# Side chains at the interface of a minibinder and a GYD domain protein

The target was a GYD domain-containing protein from Alphaproteobacteria. Its site was a largely hydrophobic surface of strands, helices and loops, bordered by polar and charged residues.

Target sequence: MASTYCVTFRVADQTVNGKTYNERRQSIIDAVRKEDLGYWEETTSFFLAESNLDTTTFGKTASAGLSAKHDMLAAFDPSDMSLAYFGAIDHPDVLASFFKTAKKLP

Starting 65-residue minibinder: NNSSSISSETLEEFKALAEELLEKMENGEITFEEGIKQIEERFPGDDAAILMLAFAAYAQARFNQ

The predicted pose of the binder on its target:
């Protein structure tokens, strides 16, 4: 049964390793839409996406095209309050405090 | 001490705003999207990203048990 993930992200407005802001941002959308399931963009940086992947794998997949030094992404499964987070997050302890489990992605 | 976390003042402001927005959502006055947009607009950059996800967690707890 698919999970519906809440996803937030911030992609730095600069080119990193030859990939532009738009290319890295699009990499998120392409990754989460690959399963061809539900996708709902609530704001330009917050969306909902259905996936059969577990939280850690979904987060790894969604963030695969991002820069760990410059970008961030966090994904949350409401059904079990699990969080996976990636990249340049200034306050990971605050983020993690809102969830039952939290996994920092490489 | 180099605790550069979101200040307790910012967290209290977020919690107060979140409670107000959740009440409005419960009463049908605003949608979840409208609530998320208000969080995004109220708090700067990286704080906004974190707090939007925290707001989604609060909404889940309030409405879906």
């Amino acid at each position: 049964m698919a999970s519906t993930y809440c996803v937030t992200f911030r992609v730095a407005d600069q080119t990193v390793n030859g990939k532009t802001y738009n290319e890295r941002r699009q990499s998120i959308i392409d990754a989460v839409r690959k399963e061809d399931l539900g996708y709902w963009e609530e704001t330009t940086s917050f969306f909902l996406a259905e996936s059969n992947l577990d939280t850690t794998t979904f987060g790894k997949t969604a963030s695969a095209g991002l820069s760990a030094k410059h970008d961030m992404l966090a994904a949350f499964d409401p059904s079990d309050m699990s969080l996976a987070y990636f990249g340049a997050i200034d306050h990971p302890d605050v983020l993690a405090s809102f969830f039952k489990t939290a996994k920092k992605l490489p | 001490n180099n605790s550069s976390s979101i200040s307790s003042e910012t967290l209290e402001e977020f919690k107060a705003l979140a409670e107000e927005l959740l009440e409005k959502m419960e009463n049908g006055e605003i949608t979840f999207e409208e609530g998320i947009k208000q969080i995004e607009e109220r708090f700067p950059g990286d704080d906004a990203a974190i707090l939007m996800l925290a707001f989604a967690a609060y909404a889940q707890a309030r409405f879906n048990q």

Binder helix 3 lay across the site, with helix 2 alongside. All structures and binding changes were computed, and none was checked by experiment. Each mutant carried replacements in the binder and was compared with the reference, the best design up to that point.

## 1. I36->M, A54->W and A57->F

I36 in helix 2 touched target F46, while in helix 3, A54 met target F98 and A57 met target F76 and F99. Together, the replacements were predicted to impair binding severely. No reliable complex emerged. Aromatic rings may not have fitted where the alanines sat, but no replacement was tested alone.

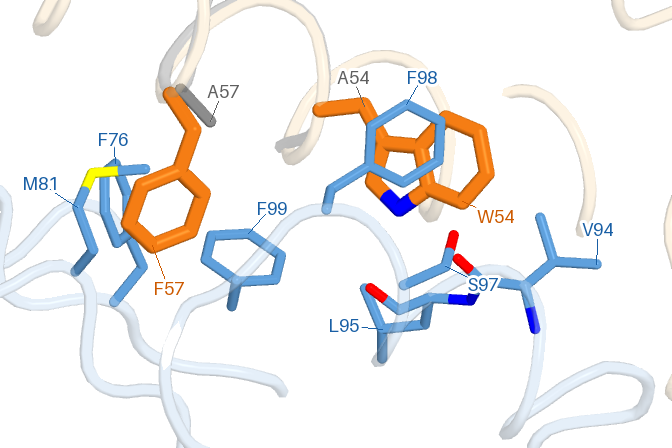
A54->W and A57->F are overlaid on the earlier pose near target F76, F98 and F99, with old side chains gray, new ones orange and target residues blue. Only one of the repeated predictions is pictured each time, with dashes for its possible hydrogen bonds; the discussion ignores those that don't recur across predictions.

## 2. D46->Q

D46 in helix 3 formed a salt bridge with target R10. The mutant was superior by the score and became the reference. Glutamine lay against target R10, M72 and I89 and hydrogen-bonded to the backbone of A88 and D90, while binder A49 gained contact with target T8. Reaching that backbone apparently outweighed losing the salt bridge.

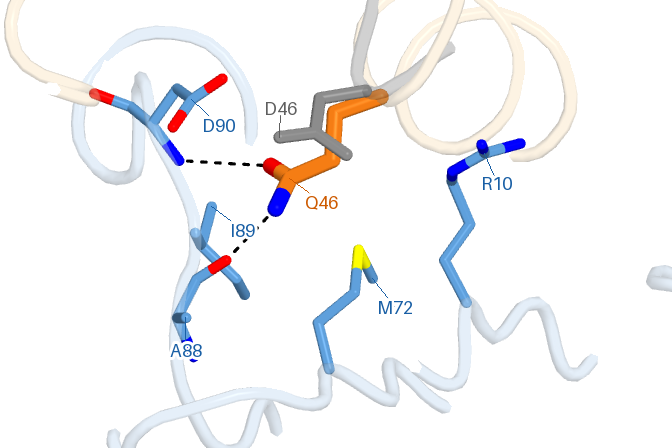
D46->Q is shown with target R10, M72, A88, I89 and D90.

## 3. A49->N

A49 in helix 3 rested against target T8, R10 and M72. Its replacement was predicted to improve binding greatly and was carried forward. Asparagine hydrogen-bonded to target T8, R10 and the F9 backbone, and binder Q46 added packing against target D90. The amide, both donor and acceptor, probably satisfied polar groups that a methyl could not.

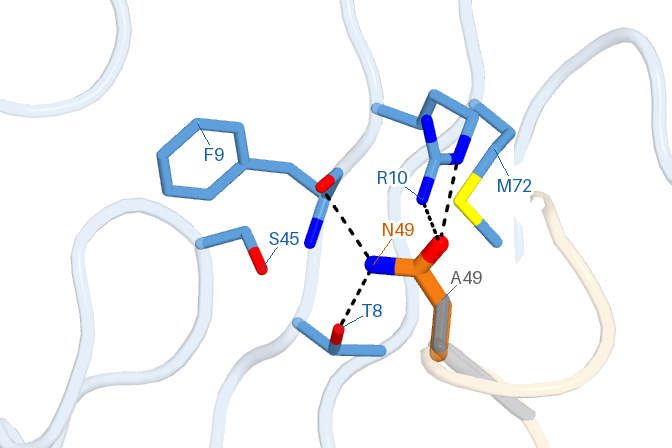
A49->N is shown with target T8, F9, R10 and M72.

## 4. L53->M

L53 in helix 3 sat among target C6, T8, F46, A74, F76 and F99. The score was essentially unchanged, and leucine stayed. Methionine kept these neighbors and added target A75, while binder F14 lost contact with target F98. This pocket seemed to accept either medium-sized hydrophobic chain.

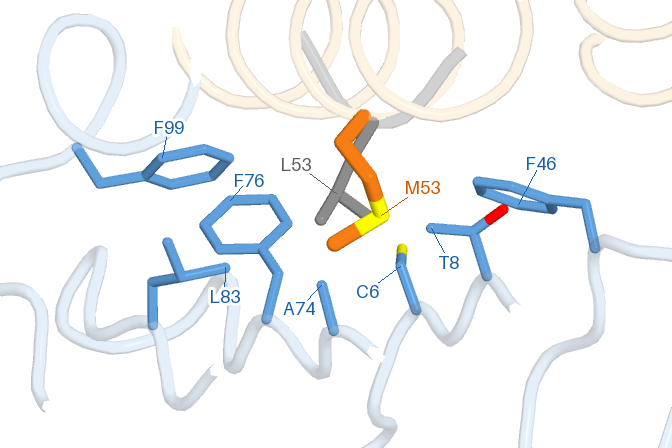
L53->M is shown with target C6, T8, F46, A74, F76 and F99.

## 5. S4->N, I36->H and L53->A

S4 in the N-terminal loop grazed target H91, I36 touched target F46, and L53 filled the pocket. This mutant was far inferior by the score, and its placement was uncertain. Alanine may have left a cavity and histidine may have suited the hydrophobic patch poorly, but the effects could not be separated.

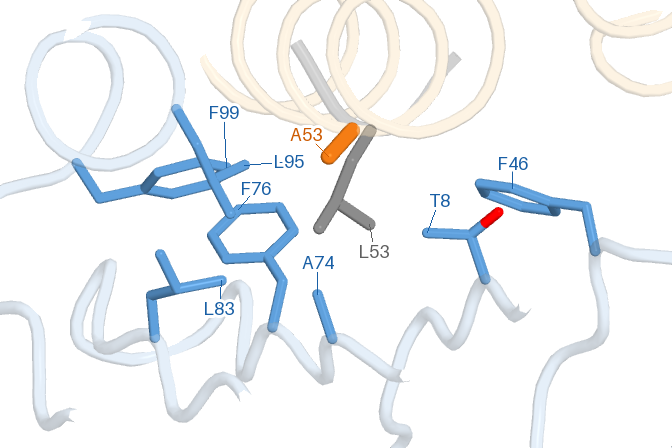
L53->A is overlaid on the earlier pose among target T8, F46, A74, F76 and F99.

## 6. L11->I

L11 in helix 1 lightly brushed target V94 and F98. Predicted binding hardly moved, and leucine was retained. Isoleucine made the same faint contacts, so branching probably mattered little at this margin.

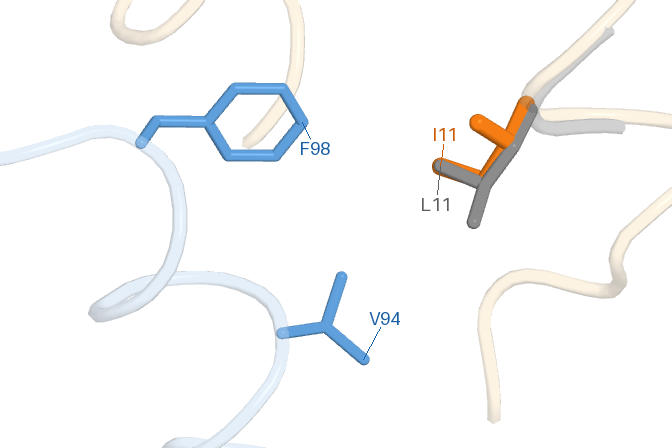
L11->I is shown with target V94 and F98.

## 7. I6->H, E40->D and A56->M

I6 in the N-terminal loop leaned on target H91 and V94. E40 in helix 2 hydrogen-bonded to target T43 and S45, and A56 in helix 3 touched target C6 and F76. The combination was predicted to impair binding sharply. No dependable pose was found. Crowding by methionine was one possible cause, though either other replacement could have contributed.

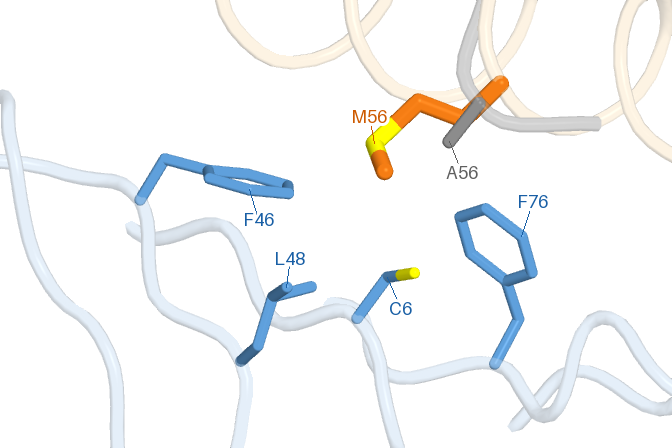
A56->M is shown with target C6, F46 and F76.

## 8. L53->Q

L53 contacted the pocket lined by target F46, A74, F76 and F99. By the score, glutamine was far inferior, and the binder could not be placed with confidence. Glutamine resembles the tolerated methionine in size, so burying a polar amide was the likely penalty.

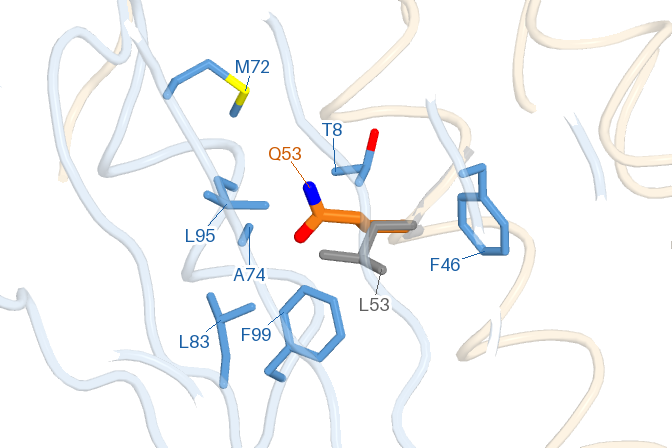
L53->Q is overlaid on the earlier pose among target T8, F46, A74 and F99.

## 9. F32->K

F32 in helix 2 lay against target F46. Lysine was predicted to impair binding drastically and yielded no trustworthy complex. Exchanging a ring for a charge probably disrupted hydrophobic packing, at the interface or within the binder itself.

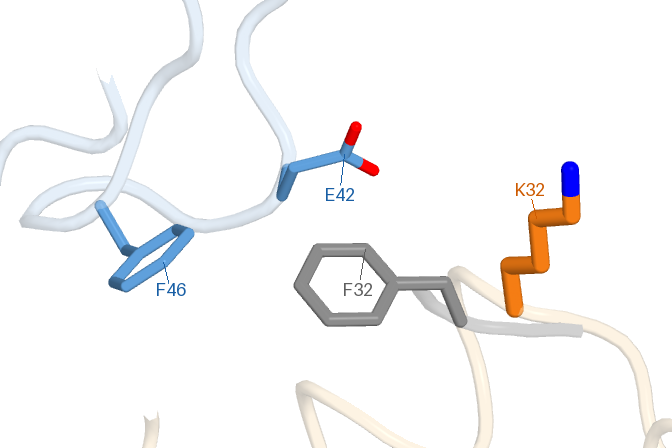
F32->K is overlaid on the earlier pose beside target E42 and F46.

## 10. G45->L

G45, in the loop before helix 3, hydrogen-bonded through its backbone to target R10. The mutant proved far inferior by the score. Leucine packed against R10 without that bond, and binder Q46 lost its contacts with target M72, A88 and I89. The loop may have needed a backbone shape that glycine adopts most easily.

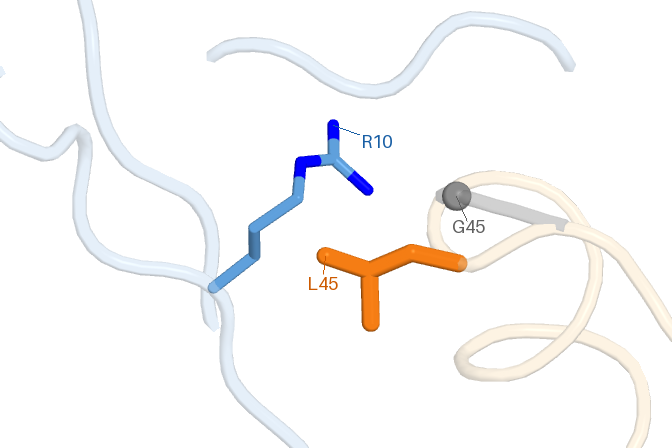
G45->L is shown with target R10.

## 11. S3->A

S3 in the N-terminal loop only skimmed target D90 and H91. The score stayed about level, so serine remained. Alanine made no lasting contact, suggesting that the hydroxyl had contributed little.

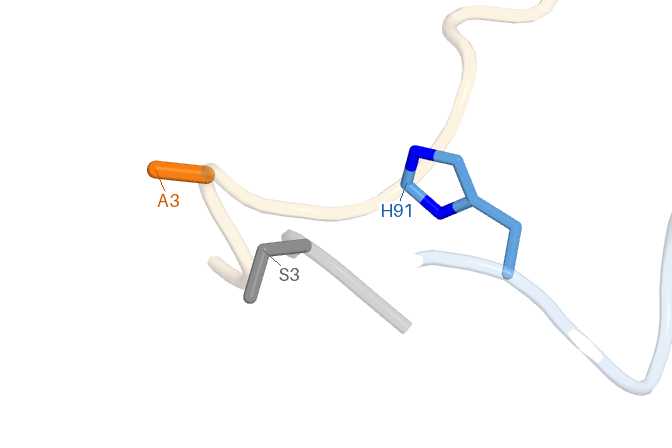
S3->A is shown with target H91.

## 12. S5->K

S5, in the same loop, made a backbone hydrogen bond to target H91. Predicted binding was much the same, and the reference stood. Lysine kept the bond, which required no particular side chain, and added packing against H91 without evident benefit.

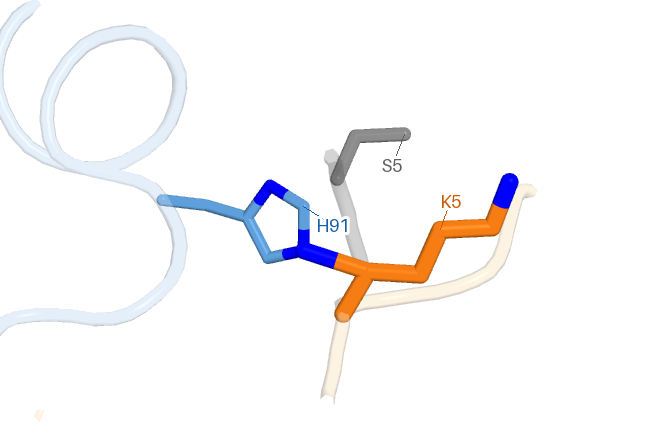
S5->K is shown beside target H91, with the old binder overlaid on the new pose.

## 13. E33->N

E33 in helix 2 touched target E42, bringing two negative charges close. The mutant scored on a par with the reference and was not kept. Asparagine hydrogen-bonded to E42 and its backbone, and binder S5 gained packing against target H91. These contacts left the lack of improvement unexplained, although water may already have screened the repulsion.

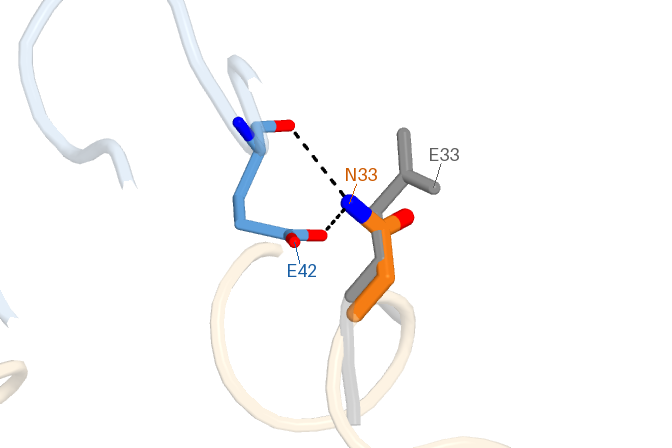
E33->N is shown with target E42.

## 14. Q46->K

Q46 touched target M72, I89 and D90 and hydrogen-bonded to the backbone of A88 and D90. Lysine was predicted to impair binding. It kept M72 and the A88 bond but lost I89 and D90, and lay against target R10. A neutral amide seemed to suit this spot better than either charge tried.

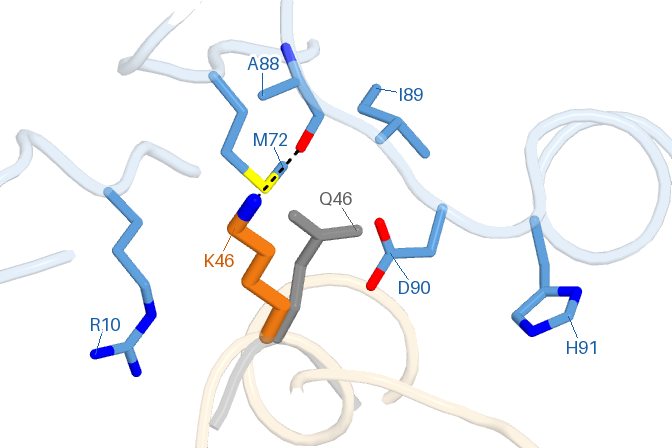
Q46->K is shown with target R10, M72, A88, I89 and D90.

## 15. S5->D

The backbone of S5 bonded to target H91. Aspartate made no appreciable difference to the score and was not adopted. The bond disappeared and the new charge sat near the like-charged target D93, so this position apparently contributed little.

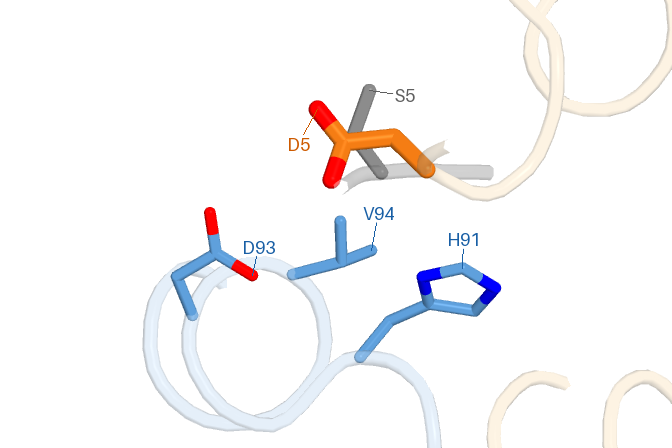
S5->D is shown with target H91, D93 and V94.

## 16. L53->Y

L53 was surrounded by target C6, T8, F46, A74, F76 and F99. A severe impairment of binding was predicted, with no convincing pose. Tyrosine's rigid ring and hydroxyl were probably too bulky or polar for a pocket that accepted leucine and methionine.

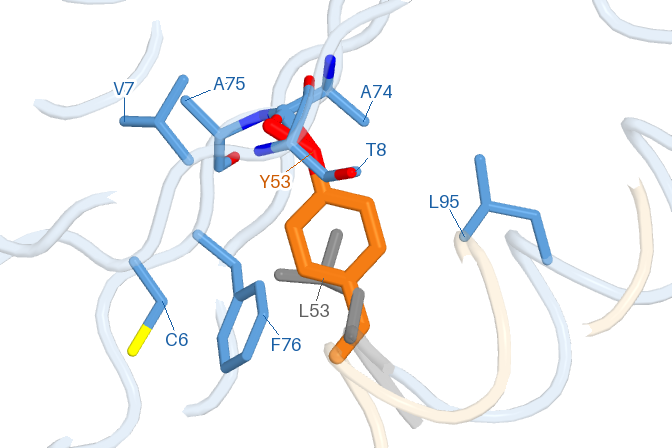
L53->Y is shown with target C6, T8, A74, F76 and L95.

## 17. E40->N

E40 packed against target T43 and hydrogen-bonded to T43 and S45. The mutant roughly matched the reference by the score, and glutamate stayed. Asparagine kept only the packing, implying that those hydrogen bonds were dispensable.

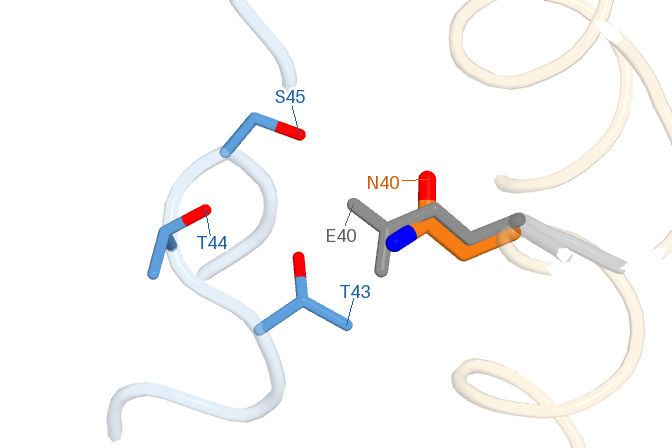
E40->N is shown with target T43 and S45.

## 18. I6->M, M52->V and L53->M

I6 touched target H91 and V94, M52 in helix 3 met target F46, and L53 occupied the pocket. The three replacements together were predicted to improve binding and were kept.

M6 retained its neighbors and added a backbone hydrogen bond to target H91, and V52 still touched target F46. M53 gained target A75 and L95 but lost F99. Binder F14, Q46 and A56 lost contact with target F98, M72 and C6, respectively. Because L53->M alone had been neutral, the gain probably involved the other replacements or their interplay with it.

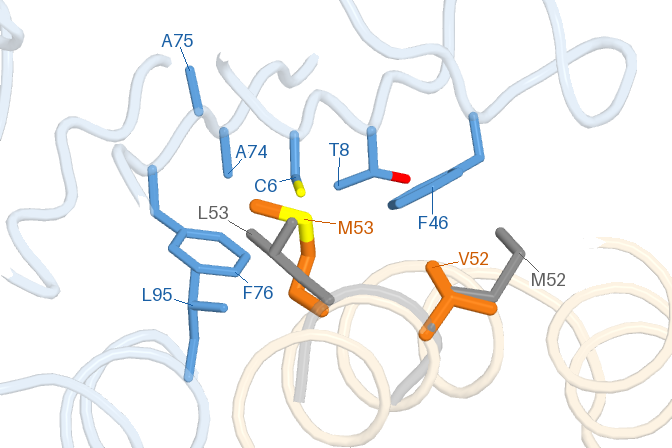
L53->M and M52->V are shown with target C6, F46, A74, A75, F76 and L95.

## The resulting design

The best design carried I6->M, D46->Q, A49->N, M52->V and L53->M. It was far superior to the start by the score, with a confidently predicted interface.

Final sequence: NNSSSMSSETLEEFKALAEELLEKMENGEITFEEGIKQIEERFPGQDANILVMAFAAYAQARFNQ

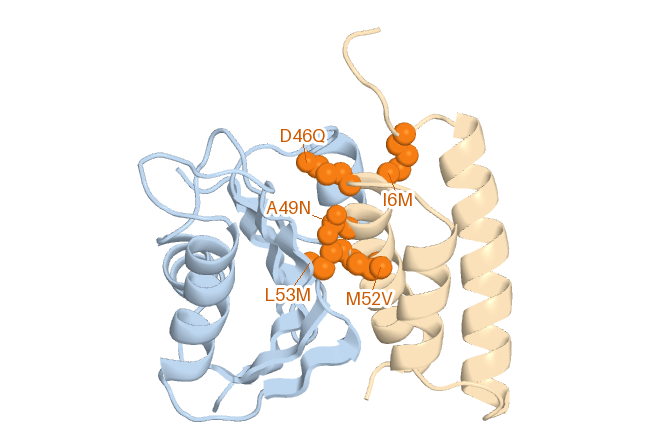
The final complex is shown with the target pale blue, the binder pale orange and side chains differing from the start as orange spheres.

## What the predictions favored for this target

The predictions favored a hydrophobic center with precise polar contacts beside it. Binder position 53 needed leucine or methionine for the pocket around target F46, A74 and F76, and F32 was preferred to lysine against target F46. Alanines remained at binder positions 54, 56 and 57, where larger residues were tried only in combinations, both unfavorable.

Beside this center, neutral amides did best: binder N49 for target T8, F9 and R10, and Q46 for the backbone of target A88 and D90, with G45 preserving the adjoining loop. Binder positions 3, 5, 11, 33 and 40 tolerated the replacements tried. The predictions argued for avoiding polar or bulky residues at binder position 53, charges at 32 and 46, and a large side chain at 45.